# Designing a minibinder against a bacterial globin-sensor domain

The target is a bacterial globin-sensor domain-containing protein.

Target sequence: MVDSIKLLDVTEQNVEEIAEHWAMEVQKNKRTTHYQNIKKEKLVVYAIDFYRNLKKLLVPDDRIEFTQKYFLKYAKKCHEIGIPLHEAIYGLNLMRRHMWLYADFQAIFIDALEHNQAIDSIMRIMLMMDYAVYEITQYYLDKQ

Starting minibinder: LRELVRGFTPEQVAFLERLYRQIRANYADFLENTDPASYPEIARREERVIRQFEEFLAAWYAQ

Structure prediction before any mutation:
């Protein structure tokens, strides 16, 4: 439970601003045009939910059931509000990108004591995203 | 510079270099697919992140 990853702490401390920036971008980005049909305030709420669940999503591999259930819910919501598969996946990648923008990566580059843990946490985020893509894709295919 | 890279392994640096390339690609995609003048704070944060990686990698390969 000592998973004090500076990236995740910074995300939690700035969750509303990060979610706002994601929602603004996903409504103006040429690759995610169907998000324009959803009120920005709803998109902010959806992104806050994602960012607030990140620590639970990065718990050790024996919590894969939580990760699967979370991204099934995520996929179901995206599908219900009319987001096509490729935009749902691109939008998820943008959530990760907006988290990187706030990270400043200080724990990696300045505080040498913590860099092993910070790098391992970033690697876990990348792995979690691979699982998310699988689950979202499977959900959409099952709905066809 | 030397303190900046102290304690890193070549495998860790290879990973950071891949992440750096992803961050640069994401920024290029942002510039191409949105209006960056509407989001100056995003551009500033992106430039700061890119600078941090570039300083680190430059120091690593200079030793």
């Amino acid at each position: 439970m000592v998973d004090s990853i500076k990236l995740l702490d910074v995300t939690e401390q700035n969750v509303e601003e990060i979610a706002e920036h994601w929602a603004m971008e996903v409504q103006k980005n040429k690759r995610t045009t169907h998000y324009q049909n959803i009120k920005k305030e709803k998109l902010v709420v959806y992104a806050i939910d994602f960012y607030r669940n990140l620590k639970k999503l990065l718990v050790p591999d024996d919590r894969i059931e939580f990760t699967q259930k979370y991204f099934l819910k995520y996929a179901k919501k995206c599908h219900e509000i009319g987001i096509p598969l490729h935009e749902a996946i691109y939008g998820l990648n943008l959530m990760r990108r907006h988290m990187w923008l706030y990270a400043d990566f200080q724990a990696i580059f300045i505080d040498a004591l913590e860099h092993n843990q910070a790098i391992d946490s970033i690697m876990r985020i990348m792995l979690m995203m691979d699982y998310a893509v699988y689950e979202i894709t499977q959900y959409y295919l099952d709905k066809q | 510079l030397r303190e900046l890279v102290r304690g890193f392994t070549p495998e860790q640096v290879a990973f950071l270099e891949r992440l750096y390339r992803q961050i640069r690609a994401n920024y290029a995609d942002f510039l191409e697919n949105t209006d960056p003048a509407s989001y100056p704070e995003i551009a500033r944060r992106e430039e700061r992140v890119i600078r941090q990686f570039e300083e680190f990698l430059a120091a690593w390969y200079a030793q």

Every structure and outcome described here is a computed prediction, plausible but not verified by measurement.

## The end of the binder's second helix

The first trial examines two binder mutations, asparagine 33 to glutamine and glutamine 52 to arginine. Predicted binding falls sharply, and the starting sequence remains the working design. Asn33 rests against the target's Lys30 and Arg31, with a backbone-to-backbone hydrogen bond to that lysine, while Gln52 only grazes target Asp104 and Phe105. The mutant has no reliable bound position. A longer side chain at 33 may crowd the target's loop, but the arginine could also be responsible.

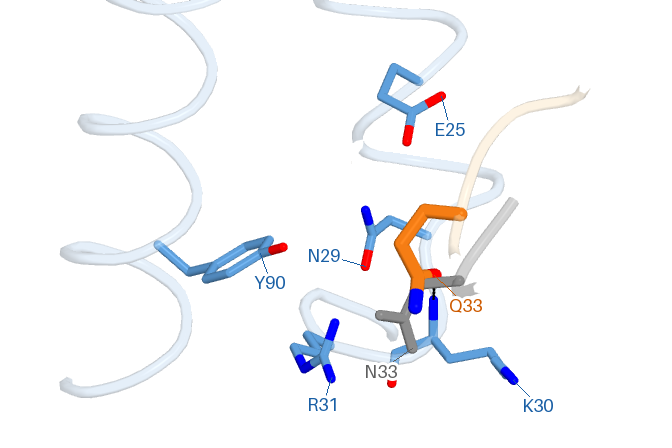
Asparagine 33 to glutamine near target Asn29, Lys30 and Arg31, with the old side chain in gray, the new one in orange and target residues in blue. Dashes in these pictures mark polar contacts in a single prediction; the text goes by what most predictions agree on, which may be fewer bonds.

## The binder's first helix

Binding after leucine 4 to asparagine is predicted to improve, and this mutant becomes the working design. The leucine has no lasting contact with the target. Asn4 lies against the target's Ile110 and hydrogen-bonds to its backbone, something a hydrocarbon side chain cannot do. This probably helps secure the first helix. Farther along, binder Leu19 also gains contact with target Phe105.

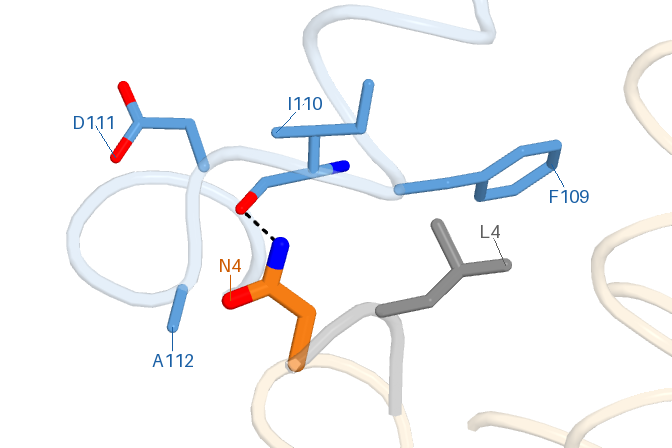
Leucine 4 to asparagine beside target Phe109, Ile110 and Asp111.

## Around the target's Arg97 and Lys30

The glutamate 46 to alanine mutant is expected to bind far less tightly than the working design, and is dropped. From the third helix, Glu46 forms a salt bridge with the target's Arg97 and leans on its Leu101. Alanine has no charge and scarcely reaches the leucine, and binder Phe30 loses its own contact with Arg97. The likely cost is losing both bulk and a partner for the arginine, with nothing to replace them.

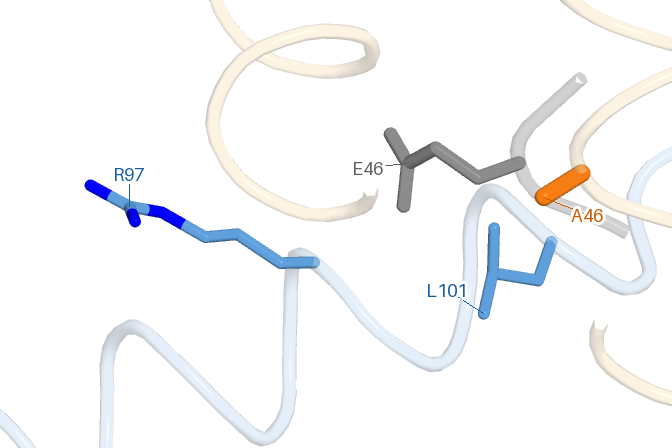
Glutamate 46 to alanine with target Arg97 and Leu101.

Here glutamate 32 to tyrosine is examined. Modelled binding is greatly diminished, so the glutamate stays. Near the end of the second helix, Glu32 only brushes the target's Lys30, yet the mutant has no convincing placement. So light a contact does not explain the loss, though an acid may suit the positively charged loop nearby.

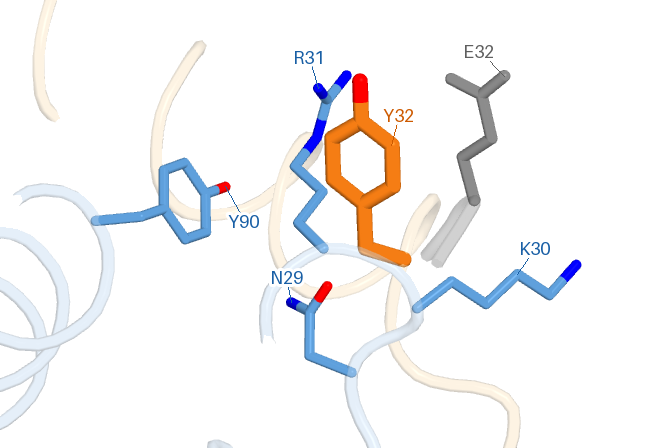
Glutamate 32 to tyrosine near target Lys30 and Arg31, with the variant overlaid on the earlier design's pose.

With phenylalanine 30 to methionine and threonine 34 to asparagine, predicted binding is reduced, and neither is kept. Phe30 spans the target's Glu25 and Arg97, whereas the narrower methionine reaches only the arginine. In the following loop, Thr34 touches target Asn29, but its replacement finds no stable partner. Binder Asn33 also loses its backbone bond to target Lys30. Either mutation could be loosening this corner.

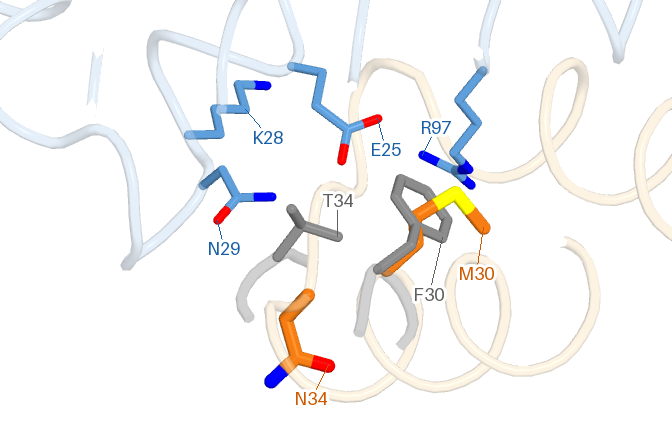
Phenylalanine 30 to methionine and threonine 34 to asparagine with target Glu25, Asn29 and Arg97.

## From the target's His115 to Trp100

The mutant carrying glycine 7 to arginine and glutamine 12 to phenylalanine is expected to bind much more weakly, and is set aside. Gly7 makes a backbone hydrogen bond to the target's His115, while arginine merely skims target Leu113. Early in the second helix, Gln12 hydrogen-bonds to target Asn116 and touches Ile119. Phenylalanine instead lies across the target's His115, Ala118 and Ile119.

Meanwhile, binder Phe8 trades target Phe109 and Ile119 for Ile110, and binder Phe15 leaves target Met123. One or both larger side chains may be displacing the neighboring hydrophobic contacts.

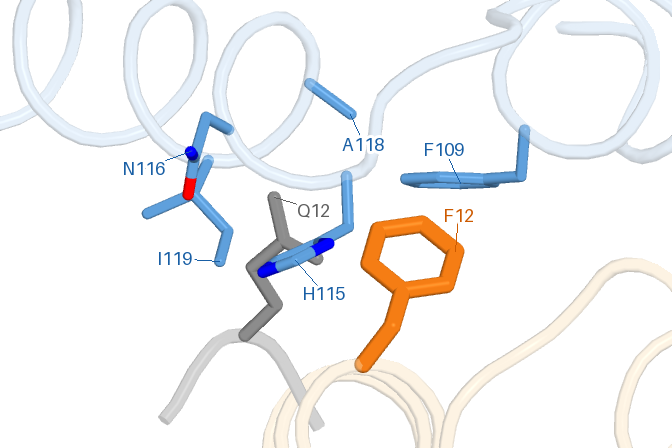
Glutamine 12 to phenylalanine with target His115, Asn116, Ala118 and Ile119.

This trial examines isoleucine 23 to tyrosine. Computed binding drops steeply, and isoleucine is retained. In the middle of the second helix, Ile23 nestles against the target's Trp100 and Phe105, but tyrosine touches only the tryptophan. Binder Arg48 also exchanges hydrogen bonds to the target's backbone for a salt bridge with target Asp104. A compact, branched side chain apparently fits these rings better than a long aromatic one.

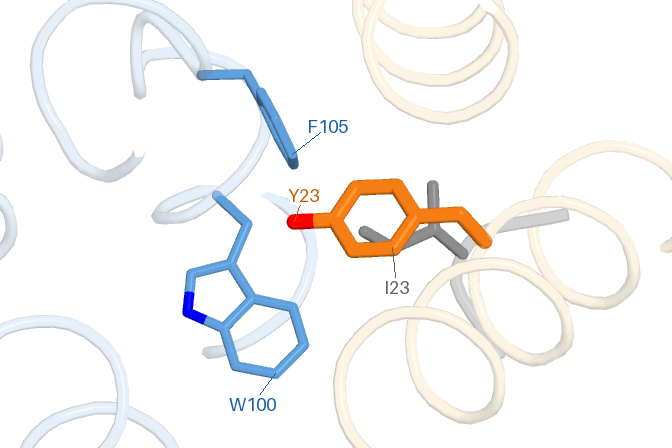
Isoleucine 23 to tyrosine beside target Trp100 and Phe105.

Binding after leucine 19 to asparagine and glutamate 46 to phenylalanine is predicted to be far weaker, and the working design stands. No dependable complex emerges. Leu19 normally sits among the target's Trp100, Phe105 and Ile122, where an amide would probably struggle to satisfy its hydrogen bonds. Phenylalanine at 46 also removes the charge that pairs with target Arg97. Both are plausible costs, and the trial cannot separate them.

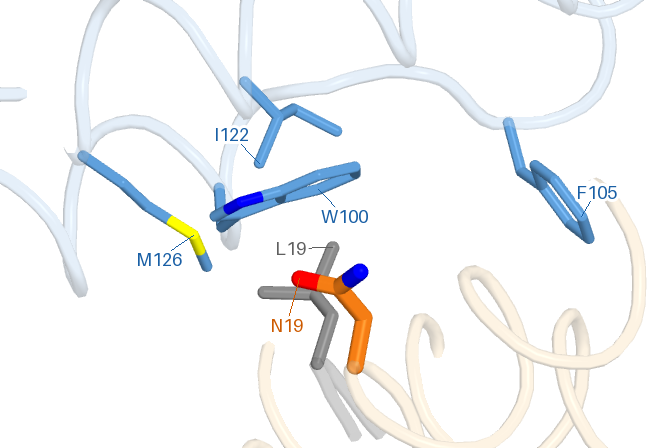
Leucine 19 to asparagine among target Trp100, Phe105 and Ile122.

## The target's Arg96 and Arg97

The mutant with asparagine 26 to aspartate and glutamate 46 to tyrosine is expected to bind more tightly, and it takes over as the working design. On the second helix, Asn26 simply rests against the target's Arg97. Aspartate has nearly the same shape but adds a negative charge, forming salt bridges with target Arg96 and Arg97. Tyr46 gives up the glutamate's salt bridge while staying against target Leu101, and binder Asp29 now pairs with Arg97 too.

The job of balancing that arginine seems to have moved from the third helix to the second. This could explain why losing Glu46 is tolerated here, unlike in the alanine and phenylalanine variants, although neither new mutation is tested alone.

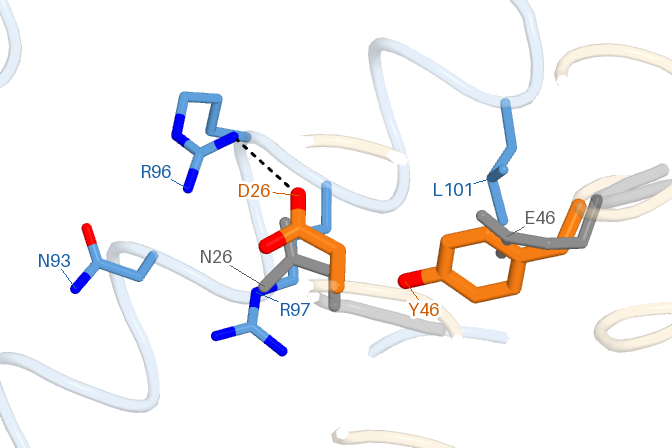
Asparagine 26 to aspartate and glutamate 46 to tyrosine with target Arg96, Arg97 and Leu101.

## Near the target's His115 and on the binder's surface

Here glutamine 12 to aspartate is examined together with serine 38 to alanine. Predicted binding is essentially unaffected, and neither is adopted. In the working design, Gln12 now hydrogen-bonds to the target's His115 and Asn116. The shorter aspartate keeps the histidine bond and the contact with target Ile119, suggesting that the Asn116 bond is dispensable. Loop position 38 has no regular target contact with either side chain.

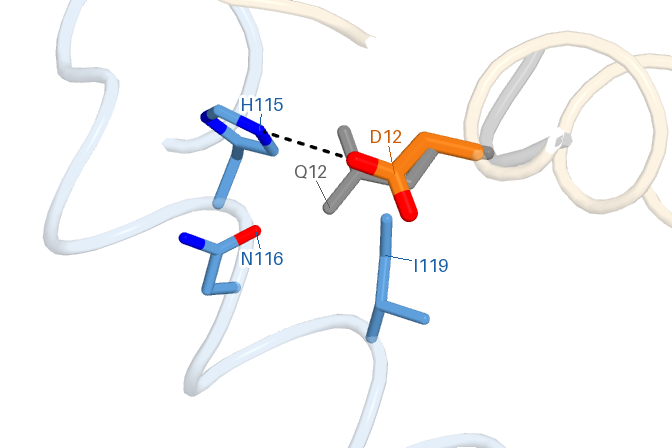
Glutamine 12 to aspartate with target His115, Asn116 and Ile119.

After glycine 7 to leucine and leucine 57 to phenylalanine, modelled binding is about the same, so the working design is unchanged. Leu7 preserves the backbone bond to the target's His115 and adds contact with its Ala112, to no evident benefit. Position 57, in the third helix, stays clear of the target before and after. Glycine is evidently not required at 7.

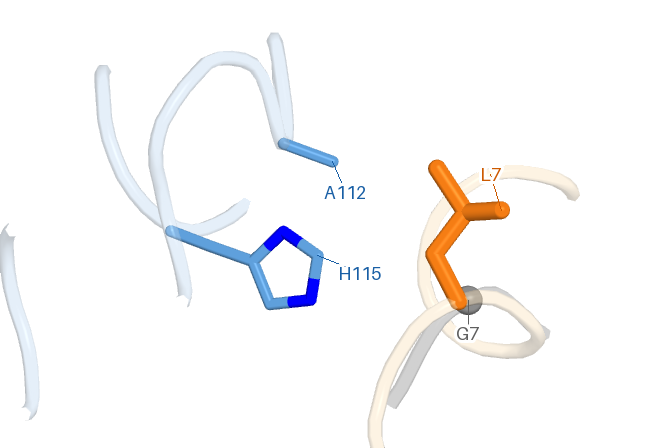
Glycine 7 to leucine beside target Ala112 and His115.

The mutant combining glycine 7 to leucine with glutamine 12 to aspartate is expected to bind much as the working design does, and is not carried forward. Leu7 again touches the target's Ala112, and Asp12 its Ile119, but neither position now hydrogen-bonds to the target. Those bonds may therefore contribute little. The earlier arginine and phenylalanine pair more likely suffered from disturbed packing than from missing hydrogen bonds.

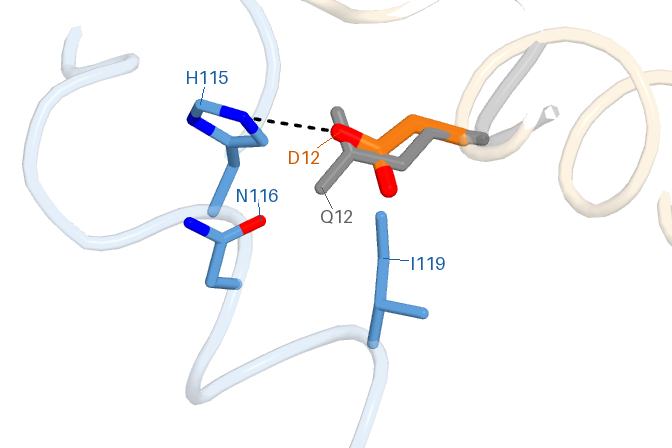
Glutamine 12 to aspartate near target His115, Asn116 and Ile119.

This trial examines alanine 58 to arginine. Computed binding shows no clear change, and alanine stays. Neither side chain engages the target from this spot late in the third helix, so the added charge presumably just meets solvent.

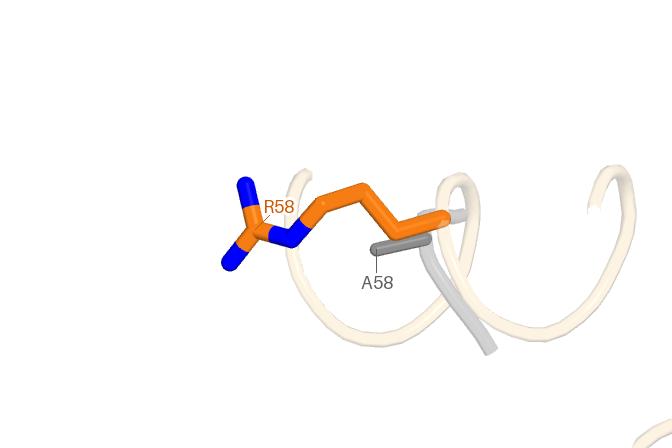
Alanine 58 to arginine, with no target residue close enough to draw.

## Polar contacts and the hydrophobic patch

Binding after asparagine 4 to glutamate and aspartate 26 to glutamine is predicted to weaken, and both are discarded. Glu4 loses the asparagine's hold on the target's Ile110. Gln26 still touches target Arg97 but, being neutral, cannot form salt bridges with it or Arg96. Binder Leu19 and Ile23 also slip off target Phe105. The result fits a role for both Asn4 and Asp26 without showing which matters more.

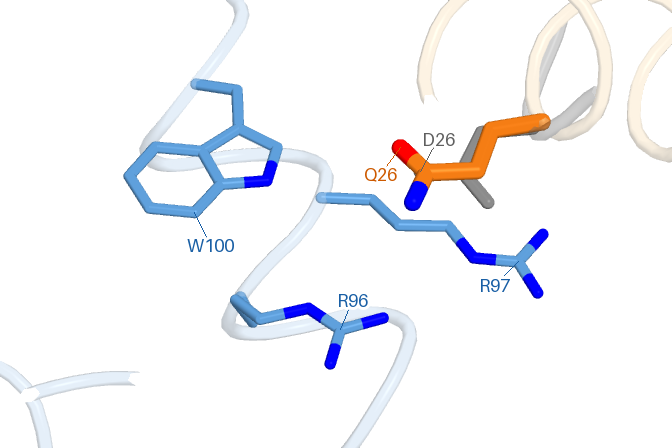
Aspartate 26 to glutamine with target Arg96, Arg97 and Trp100.

The mutant with phenylalanine 15 to methionine and aspartate 29 to leucine is expected to bind far more weakly, and is left behind. It settles into no trustworthy position. Phe15 normally covers the target's Ile119, Ile122, Met123 and Met126, a greasy surface that methionine may fill less well. Asp29 forms salt bridges with target Arg31 and Arg97 and a hydrogen bond with Tyr90, none of which a leucine side chain can make. Either change might account for the loss.

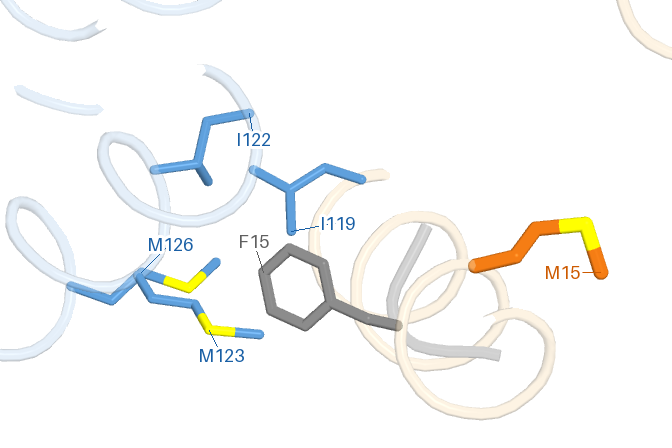
Phenylalanine 15 to methionine near target Ile119, Ile122, Met123 and Met126, with the variant overlaid on the earlier design's pose.

Here both aspartate 26 and aspartate 29 are changed to asparagine. Predicted binding is severely diminished, and the aspartates remain. Again, no reliable complex forms. Asparagine preserves size and much of the hydrogen-bonding ability, so the missing charge is the likely cause. With tyrosine at 46, the binder has no acid left to pair with the target's Arg31, Arg96 and Arg97.

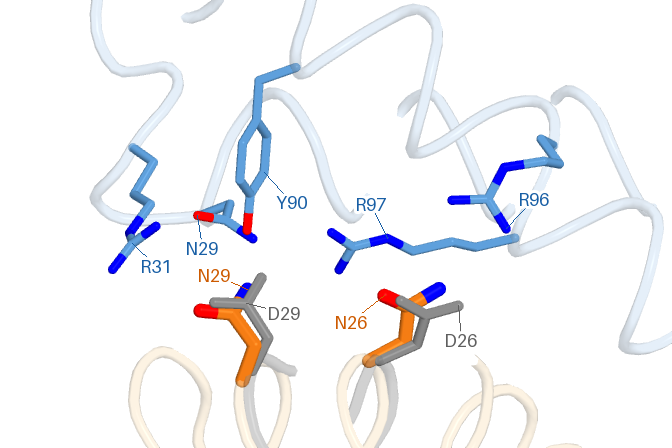
Aspartates 26 and 29 to asparagine near target Arg31, Tyr90, Arg96 and Arg97, with the variant overlaid on the earlier design's pose.

## The binder's third helix

Binding after arginine 45 to proline is predicted to hold roughly steady, and the working design keeps arginine. Arg45 forms a salt bridge with the target's Glu17 and lies against its Leu101 and Tyr102. Proline retains only the leucine contact, while binder Glu41 gains one with target Met24. The salt bridge appears expendable, though the contacts do not explain why proline, usually disruptive in a helix, is tolerated.

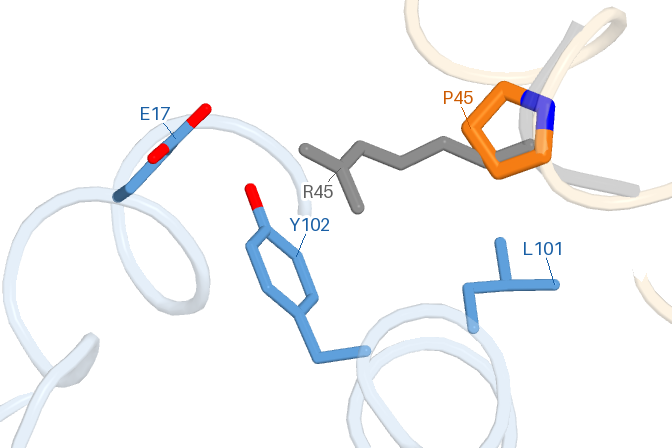
Arginine 45 to proline with target Glu17, Leu101 and Tyr102.

The mutant with phenylalanine 53 to tyrosine and phenylalanine 56 to valine is expected to bind less tightly, and is not kept. Tyr53 meets the target's Phe105 and Phe109 as the phenylalanine does, while the smaller Val56 switches from Phe109 to Phe105. Elsewhere, binder Phe8 leaves target Ile119 and binder Phe15 leaves target Met126. The added hydroxyl, the lost ring or both may shift how the helices sit.

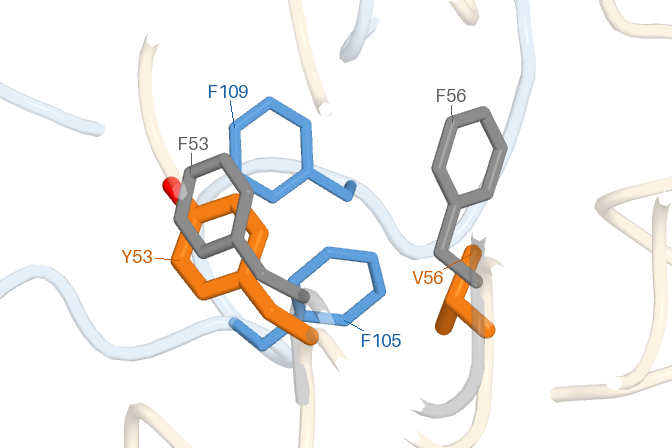
Phenylalanine 53 to tyrosine and phenylalanine 56 to valine beside target Phe105 and Phe109.

## What the target wants from a binder

The best design overall carries leucine 4 to asparagine, asparagine 26 to aspartate and glutamate 46 to tyrosine. It has a confidently modelled interface and is predicted to bind far better than the starting design.

Final minibinder: LRENVRGFTPEQVAFLERLYRQIRADYADFLENTDPASYPEIARRYERVIRQFEEFLAAWYAQ

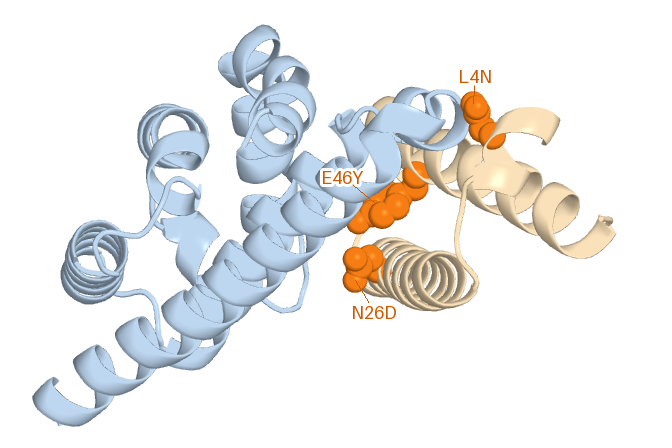
The whole final complex, with the target in pale blue, the binder in pale orange and side chains that differ from the start as orange spheres.

The predictions favor close-fitting hydrophobic side chains over the target's Trp100, Phe105, Phe109, Ile119 and Ile122. The binder covers this surface with Phe8, Phe15, Leu16, Leu19, Ile23, Val49, Phe53 and Phe56. They also favor acids facing the target's Arg31, Arg96 and Arg97, supplied by binder Asp26 and Asp29. With those in place, tyrosine can serve at binder position 46, against target Leu101. At binder position 4, a short amide suits the backbone of target Ile110.

Binder positions 38, 45, 57 and 58 look permissive, and 7 and 12 accept leucine and aspartate respectively. The predictions argue against leaving the target's Arg97 without an acidic partner, and against tyrosine at binder position 23 or 32. On the weaker evidence of paired mutations, they also discourage putting polar or smaller side chains in the hydrophobic patch, or altering binder Phe30, Asn33 and Thr34 beside the target's loop.